Designing a nanobody against a bacterial ATPase domain

How can one small binder complement a surface that mixes charged, polar and oily side chains? Burying a polar group costs it its water, so it needs a new partner, while a nonpolar group needs a close fit. A largely helical site on the ATP-binding region ATPase domain protein from Desulfovibrionaceae poses both problems.

Target sequence: MIRKVFETISLPGDSRRLAKDVVEYLGGHLSDPDALHDLDIILTEACANVCRHAYGGAAGRLQVRLTVNTGRYVELEIVDWGKGFAADARFENPGPDSEGGRGLYIMRMLSSDCQVHRRNGENVVFIHKDIGRARWKS

Starting nanobody (VHH): EVQLVESGGGLVQPGGSLTLSCAASGFTVSDSLMAWYRQAPGKKRELVAYIYIDGYLRYMKSVKGRFTISRDNAKNSVYLQMNSLRAEDTAVYYCAAYDFASDALYWGQGTLVTVSS

Backbone model:
């Protein structure tokens, strides 16, 4: 099981580079272009939400915690320490029909599981994506 | 008002073909991620295929090579061509749209596909 952490600041250019870096890293492990495309969309939207909403327009810490269970799955945690999401109760656990889900609908569409948590001062978007055994690079 | 209206479902024999249609109103399909989902009785709804705004096509493994998603921007419609149908493809098929501008997910009512002798 591989664990890796990527970190940047929550500016649009920096967050886009972070998302690309994570997808590029996963490209060394996955032979599934569809899964990589899904993860690219997920990461782009999750990081953009931090830039737009977490720090009230200011820059703050943005972290992606990656877990790779080779042959099984990929997990992502998109983490910020902002207070902006805490003011928007709709973000924490929006229903399927909830307006203003902060990109959570697209993340749920493209993953096996998507959850949101606020714990220990962290705002966390958790993504689990099953990757078929045959879709991994040897 | 946003609407997605599916059509084209029905009963077909194994090995047969069907074309599903999804007519969209209230938003532009070319500005959205358009998808087909399916749900068999007692199963979770699963992604079958999507077409991204830039035209990227994605299929679930069991349908790749058999199903084709396409988009007709002039008719504001999305299609699912289903060939070489199998009993396991029996499900209610739903058109779905994710509109990036409104951050909203829309669903159609579904159309039933039954693959049976």
């Amino acid at each position: 099981m591989i664990r890796k952490v990527f970190e940047t600041i929550s500016l649009p250019g920096d967050s886009r580079r972070l998302a690309k870096d994570v997808v590029e890293y996963l490209g060394g492990h996955l032979s599934d272009p569809d899964a990589l495309h899904d993860l690219d969309i997920i990461l782009t939207e999750a990081c953009a939400n931090v830039c737009r909403h977490a720090y009230g327009g200011a820059a703050g810490r943005l972290q992606v915690r990656l877990t790779v269970n080779t042959g099984r799955y990929v997990e992502l945690e998109i983490v910020d320490w902002g207070k902006g999401f805490a003011a928007d109760a709709r973000f924490e656990n929006p229903g399927p029909d909830s307006e203003g889900g902060r990109g959570l609908y697209i993340m749920r569409m493209l993953s096996s599981d998507c959850q949101v948590h606020r714990r220990n001062g962290e705002n966390v978007v958790f993504i689990h994506k099953d990757i078929g055994r045959a879709r991994w690079k040897s | 008002e946003v609407q997605l209206v599916e059509s084209g479902g029905g009963l077909v024999q194994p090995g047969g073909s069907l074309t599903l249609s999804c007519a969209a109103s209230g938003f532009t399909v070319s500005d959205s991620l358009m998808a087909w989902y399916r749900q068999a009785p007692g199963k979770k709804r699963e992604l079958v295929a999507y077409i991204y705004i830039d035209g990227y096509l994605r299929y679930m493994k069991s349908v790749k090579g058999r199903f084709t998603i396409s988009r007709d921007n002039a008719k504001n419609s999305v299609y699912l061509q289903m060939n070489s149908l199998r009993a396991e493809d029996t499900a209610v098929y739903y058109c779905a749209a994710y509109d990036f501008a409104s951050d909203a997910l829309y669903w159609g009512q579904g159309t039933l596909v039954t693959v049976s002798s």

Every structure here, and every gain or loss of binding, is computed rather than measured. Numbering runs sequentially along each chain, not by an antibody scheme. Each mutant is made from and compared with the running best, initially the starting nanobody.

1. Predicted affinity after Tyr56Asn is greatly reduced. In the binder's CDR2, Tyr56 lies against target His37 and hydrogen-bonds to target Asp34 and the Pro33 backbone. Asparagine can also hydrogen-bond, but probably lacks the reach and flat face needed here. The mutant cannot be placed reliably on the target.

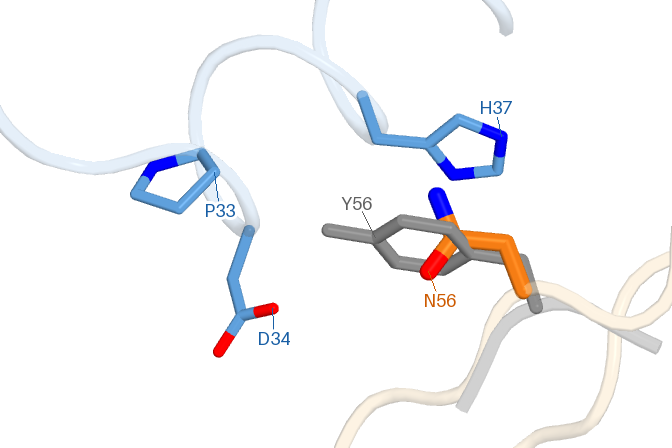
Tyr56Asn beside target Pro33, Asp34 and His37, with the old side chain gray, the new one orange and target residues blue. Only one of the repeated predictions is pictured each time, with dashes for its possible hydrogen bonds; the text counts only contacts that most of the models share.

2. For Tyr50Pro, computed binding is far lower. This CDR2 tyrosine hydrogen-bonds to target His37 and Asp38 and rests against both, as well as Leu110. Proline removes the aromatic ring and hydroxyl and may distort the backbone, though no dependable complex emerges to separate these effects.

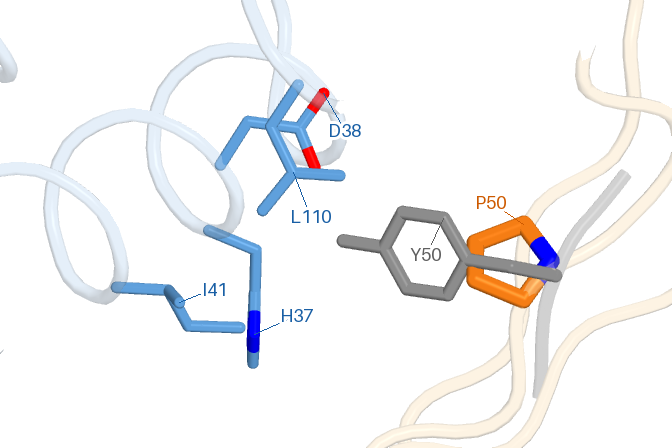
Tyr50Pro with target His37, Asp38, Ile41 and Leu110.

3. With Leu33Val, the binder's modelled hold loosens. Leu33, in CDR1, makes a nonpolar contact with target Ile106. Valine is oily too, but shorter, and may fail to reach. The mutant's placement is uncertain.

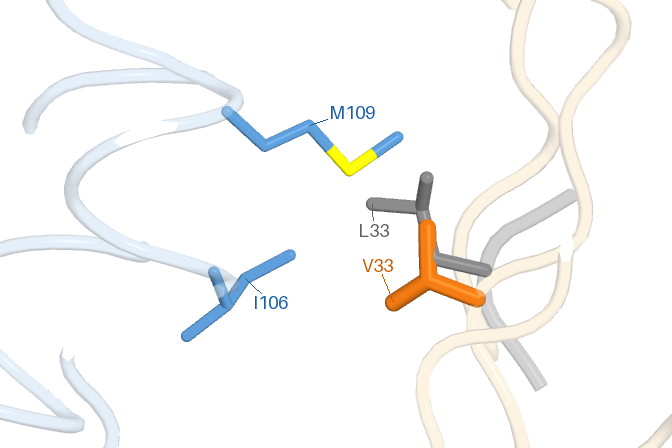
Leu33Val with target Ile106 and Met109.

4. Expected affinity after Leu33Gly falls sharply. No convincing bound arrangement is found. Glycine has no side chain to offer target Ile106 and makes the loop more flexible, either of which could explain why it costs more than valine.

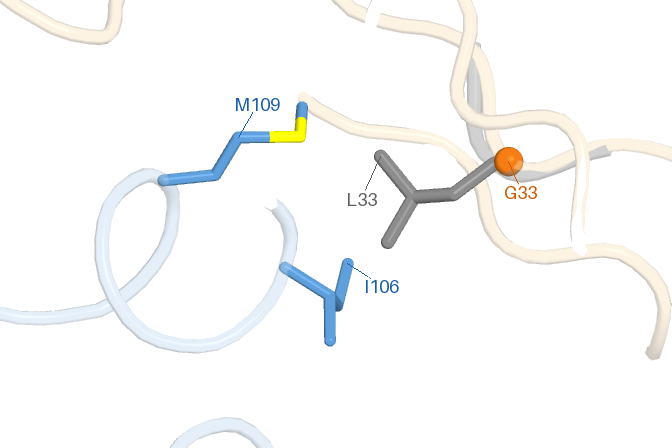
Leu33Gly, overlaid on the earlier design's pose, with target Ile106 and Met109.

5. For Arg58Leu, predicted binding is much lower. In CDR2, Arg58 lies along target Asp34 and Asp38, forming a salt bridge with the latter despite the nearby positive charge of target Lys129. The mutant's geometry is unresolved, but losing the bridge plausibly outweighs any relief from repulsion.

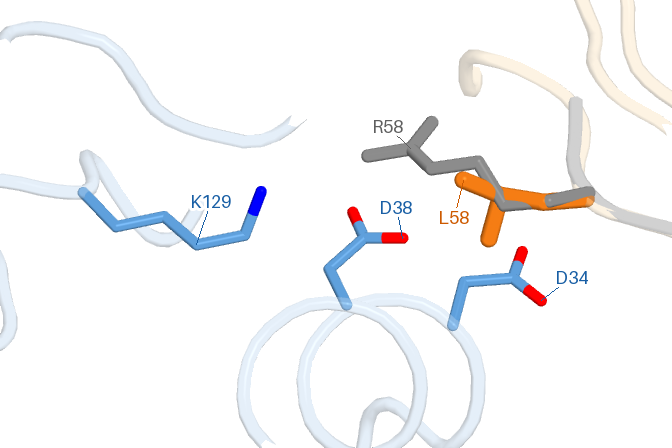
Arg58Leu, overlaid on the earlier design's pose, with target Asp34, Asp38 and Lys129.

6. With Leu33His and Phe100Trp together, the computed hold loosens greatly. One swap makes the partner of target Ile106 polar, and the other enlarges the CDR3 ring that rests on target Glu45. There is no trustworthy structure, and neither swap can be blamed individually.

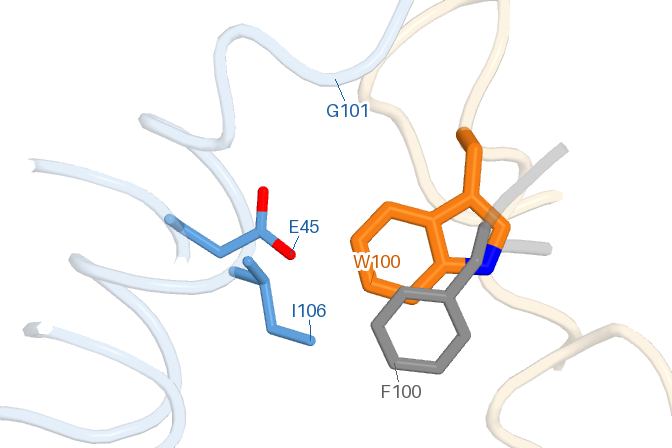
Phe100Trp with target Glu45, Gly101 and Ile106.

7. Predicted affinity after Tyr52Asn is about unchanged. The CDR2 tyrosine touches target His37 and Ile41, whereas asparagine touches only His37. The ring and its Ile41 contact therefore seem dispensable. The starting nanobody remains the running best.

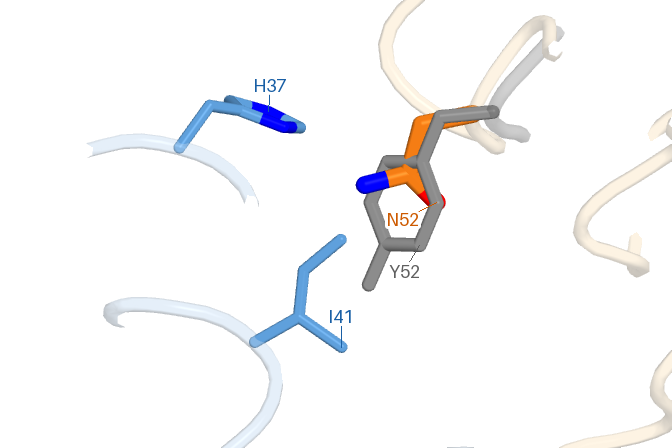
Tyr52Asn with target His37 and Ile41.

8. For Tyr56Leu, modelled binding is far lower. Leucine offers nonpolar bulk, but its side chain cannot hydrogen-bond to target Pro33 or Asp34, and the mutant finds no clear seat. Taken with asparagine, this suggests that the position needs tyrosine's combination of ring, reach and hydroxyl.

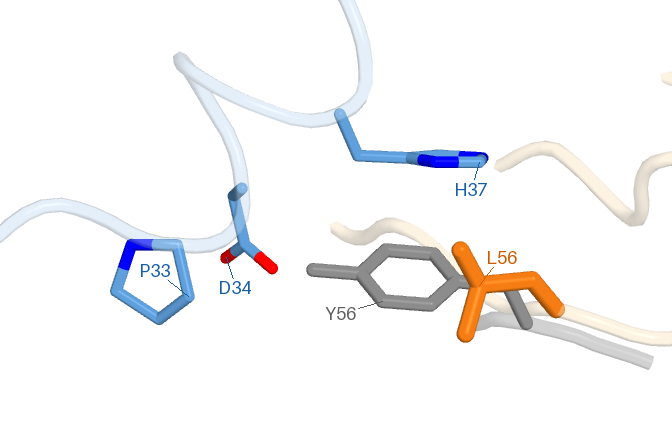
Tyr56Leu with target Pro33, Asp34 and His37.

9. With Tyr52Asp, the predicted hold tightens greatly. Aspartate trades the ring's packing against target His37 and Ile41 for a hydrogen bond to His37, while binder Tyr50 loses its own bond to that histidine. Since the similarly sized asparagine brings no gain, the charged carboxylate is probably the better partner for the imidazole. This mutant becomes the running best.

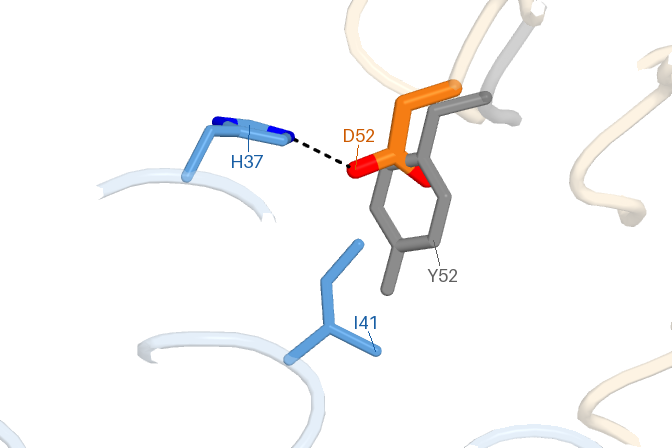
Tyr52Asp with target His37 and Ile41.

10. Computed affinity after Arg58Asn drops steeply. Asparagine is short and neutral, so it cannot replace the salt bridge to target Asp38. The complex is too uncertain to inspect, but polarity alone appears to serve no better than leucine's hydrocarbon.

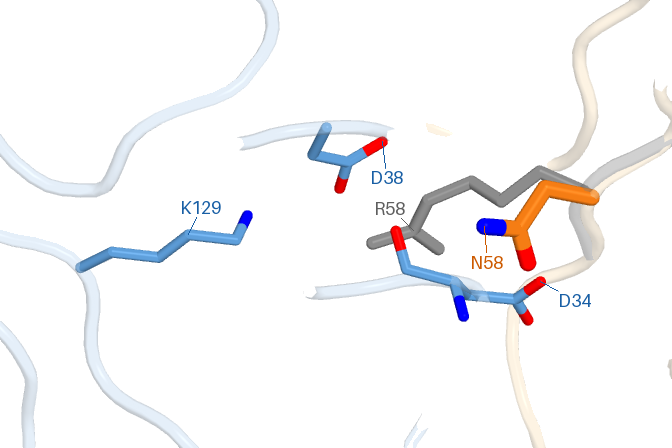
Arg58Asn, overlaid on the earlier design's pose, with target Asp34, Asp38 and Lys129.

11. For Arg58Lys with Asp103Ser, expected binding is higher. Lysine preserves arginine's contacts, including the bridge to target Asp38. In CDR3, Asp103 touches target Arg102 and hydrogen-bonds to the Gly103 backbone; serine instead bonds to target Glu45 and touches Gly101. Binder Tyr98 leaves target Tyr105 to pack against and hydrogen-bond to Glu45, binder Tyr56 gains packing against target Asp34, and binder Tyr37 loses its bond to the target's Met109 backbone. Removing a negative charge near Glu45 may help, but neither swap is tested alone. Both enter the running best.

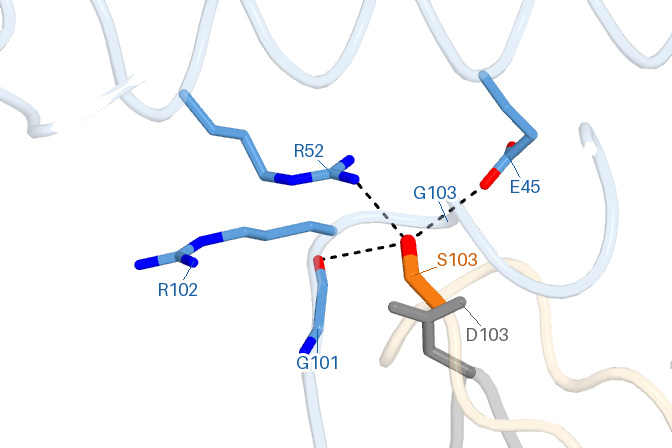
Asp103Ser with target Glu45, Arg52, Gly101, Arg102 and Gly103.

12. With Asp54Lys, the modelled hold becomes far looser. Asp54, in CDR2, only grazes target His37, and lysine finds no lasting partner. The binder shifts, its Tyr98 regaining target Tyr105 and its Trp107 losing target Pro96. So faint an original contact hardly explains the loss, though the charge reversal may be unfavorable near this acidic stretch of the target.

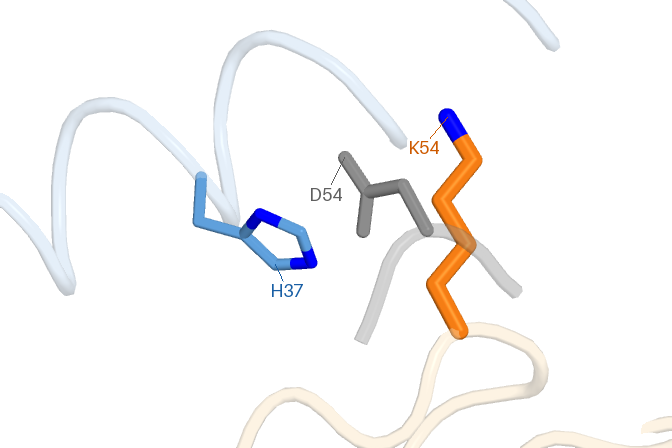
Asp54Lys with target His37.

13. Predicted affinity after Asp54Glu and Tyr98His is much reduced. Glutamate keeps the charge but adds length. Histidine shortens the CDR3 side chain that hydrogen-bonds to target Glu45 and lies against Glu45 and Ile106. No reliable complex results, and either swap or both could be responsible.

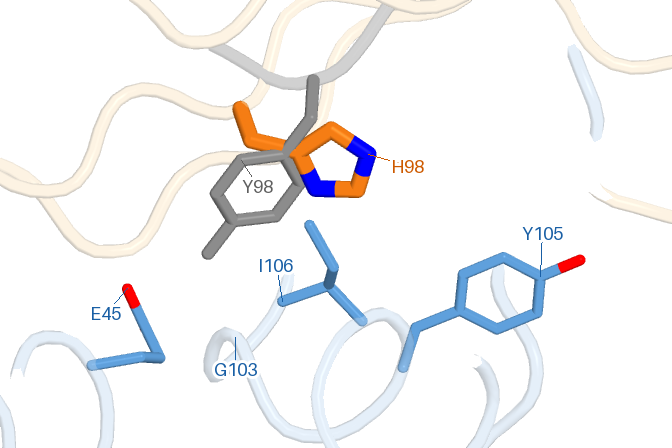
Tyr98His with target Glu45, Gly103, Tyr105 and Ile106.

14. For Ala101Asp, computed binding is lower. This CDR3 alanine has no consistent target contact. Aspartate just brushes target Arg52, and binder Lys64 gains a salt bridge to target Asp34. These contacts do not account for the decline.

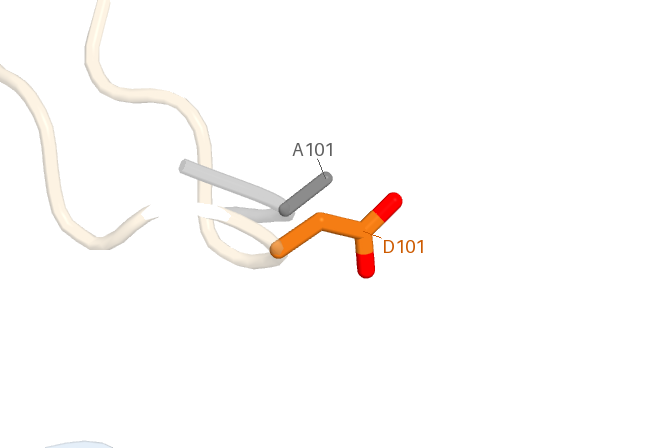
Ala101Asp, with no target residue close enough to be drawn.

15. With Ser103Gln, the predicted hold tightens. Glutamine gives up serine's contacts with target Glu45 and Gly101, but hydrogen-bonds to target Asn49 and Arg52 and settles against Arg52, Arg102 and Gly103. Its longer side chain, tipped with both a donor and an acceptor, apparently reaches partners that serine cannot. The swap is kept.

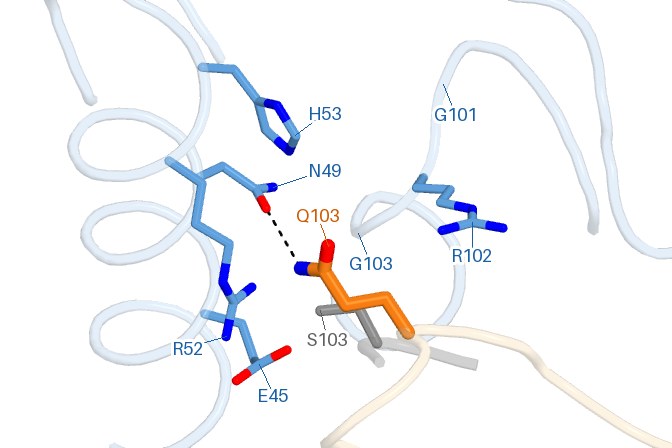
Ser103Gln with target Glu45, Asn49, Arg52, His53, Gly101, Arg102 and Gly103.

The best design overall carries Tyr52Asp, Arg58Lys and Asp103Gln. It is predicted to bind far better than the start, with moderate confidence in the modelled interface.

Final sequence: EVQLVESGGGLVQPGGSLTLSCAASGFTVSDSLMAWYRQAPGKKRELVAYIDIDGYLKYMKSVKGRFTISRDNAKNSVYLQMNSLRAEDTAVYYCAAYDFASQALYWGQGTLVTVSS

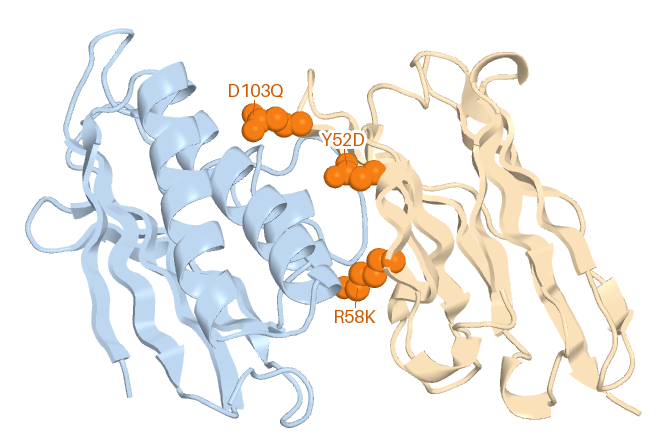
The final complex, with the target pale blue, the binder pale orange and the side chains that differ from the start as orange spheres.

What does this target want from a binder? Against its Asp34, His37 and Asp38, the predictions favor a CDR2 with tyrosines at 50 and 56 that both pack and hydrogen-bond, aspartate at 52 for the histidine, and a long, positive side chain at 58 for Asp38. In CDR3, they favor glutamine at 103, reaching target Asn49 and Arg52. Binder Tyr98 and Phe100 cover target Glu45, though neither is varied alone, while binder Tyr37, Arg45 and Leu105 add untested contacts with target Met109, Pro96 and Tyr105, respectively.

The predictions also favor keeping binder Leu33 and Asp54, although neither is a main contact in the final model. They argue against shrinking position 33, placing proline at 50 or lysine at 54, giving up the tyrosine at 56, neutralizing 58, or introducing aspartate at 101.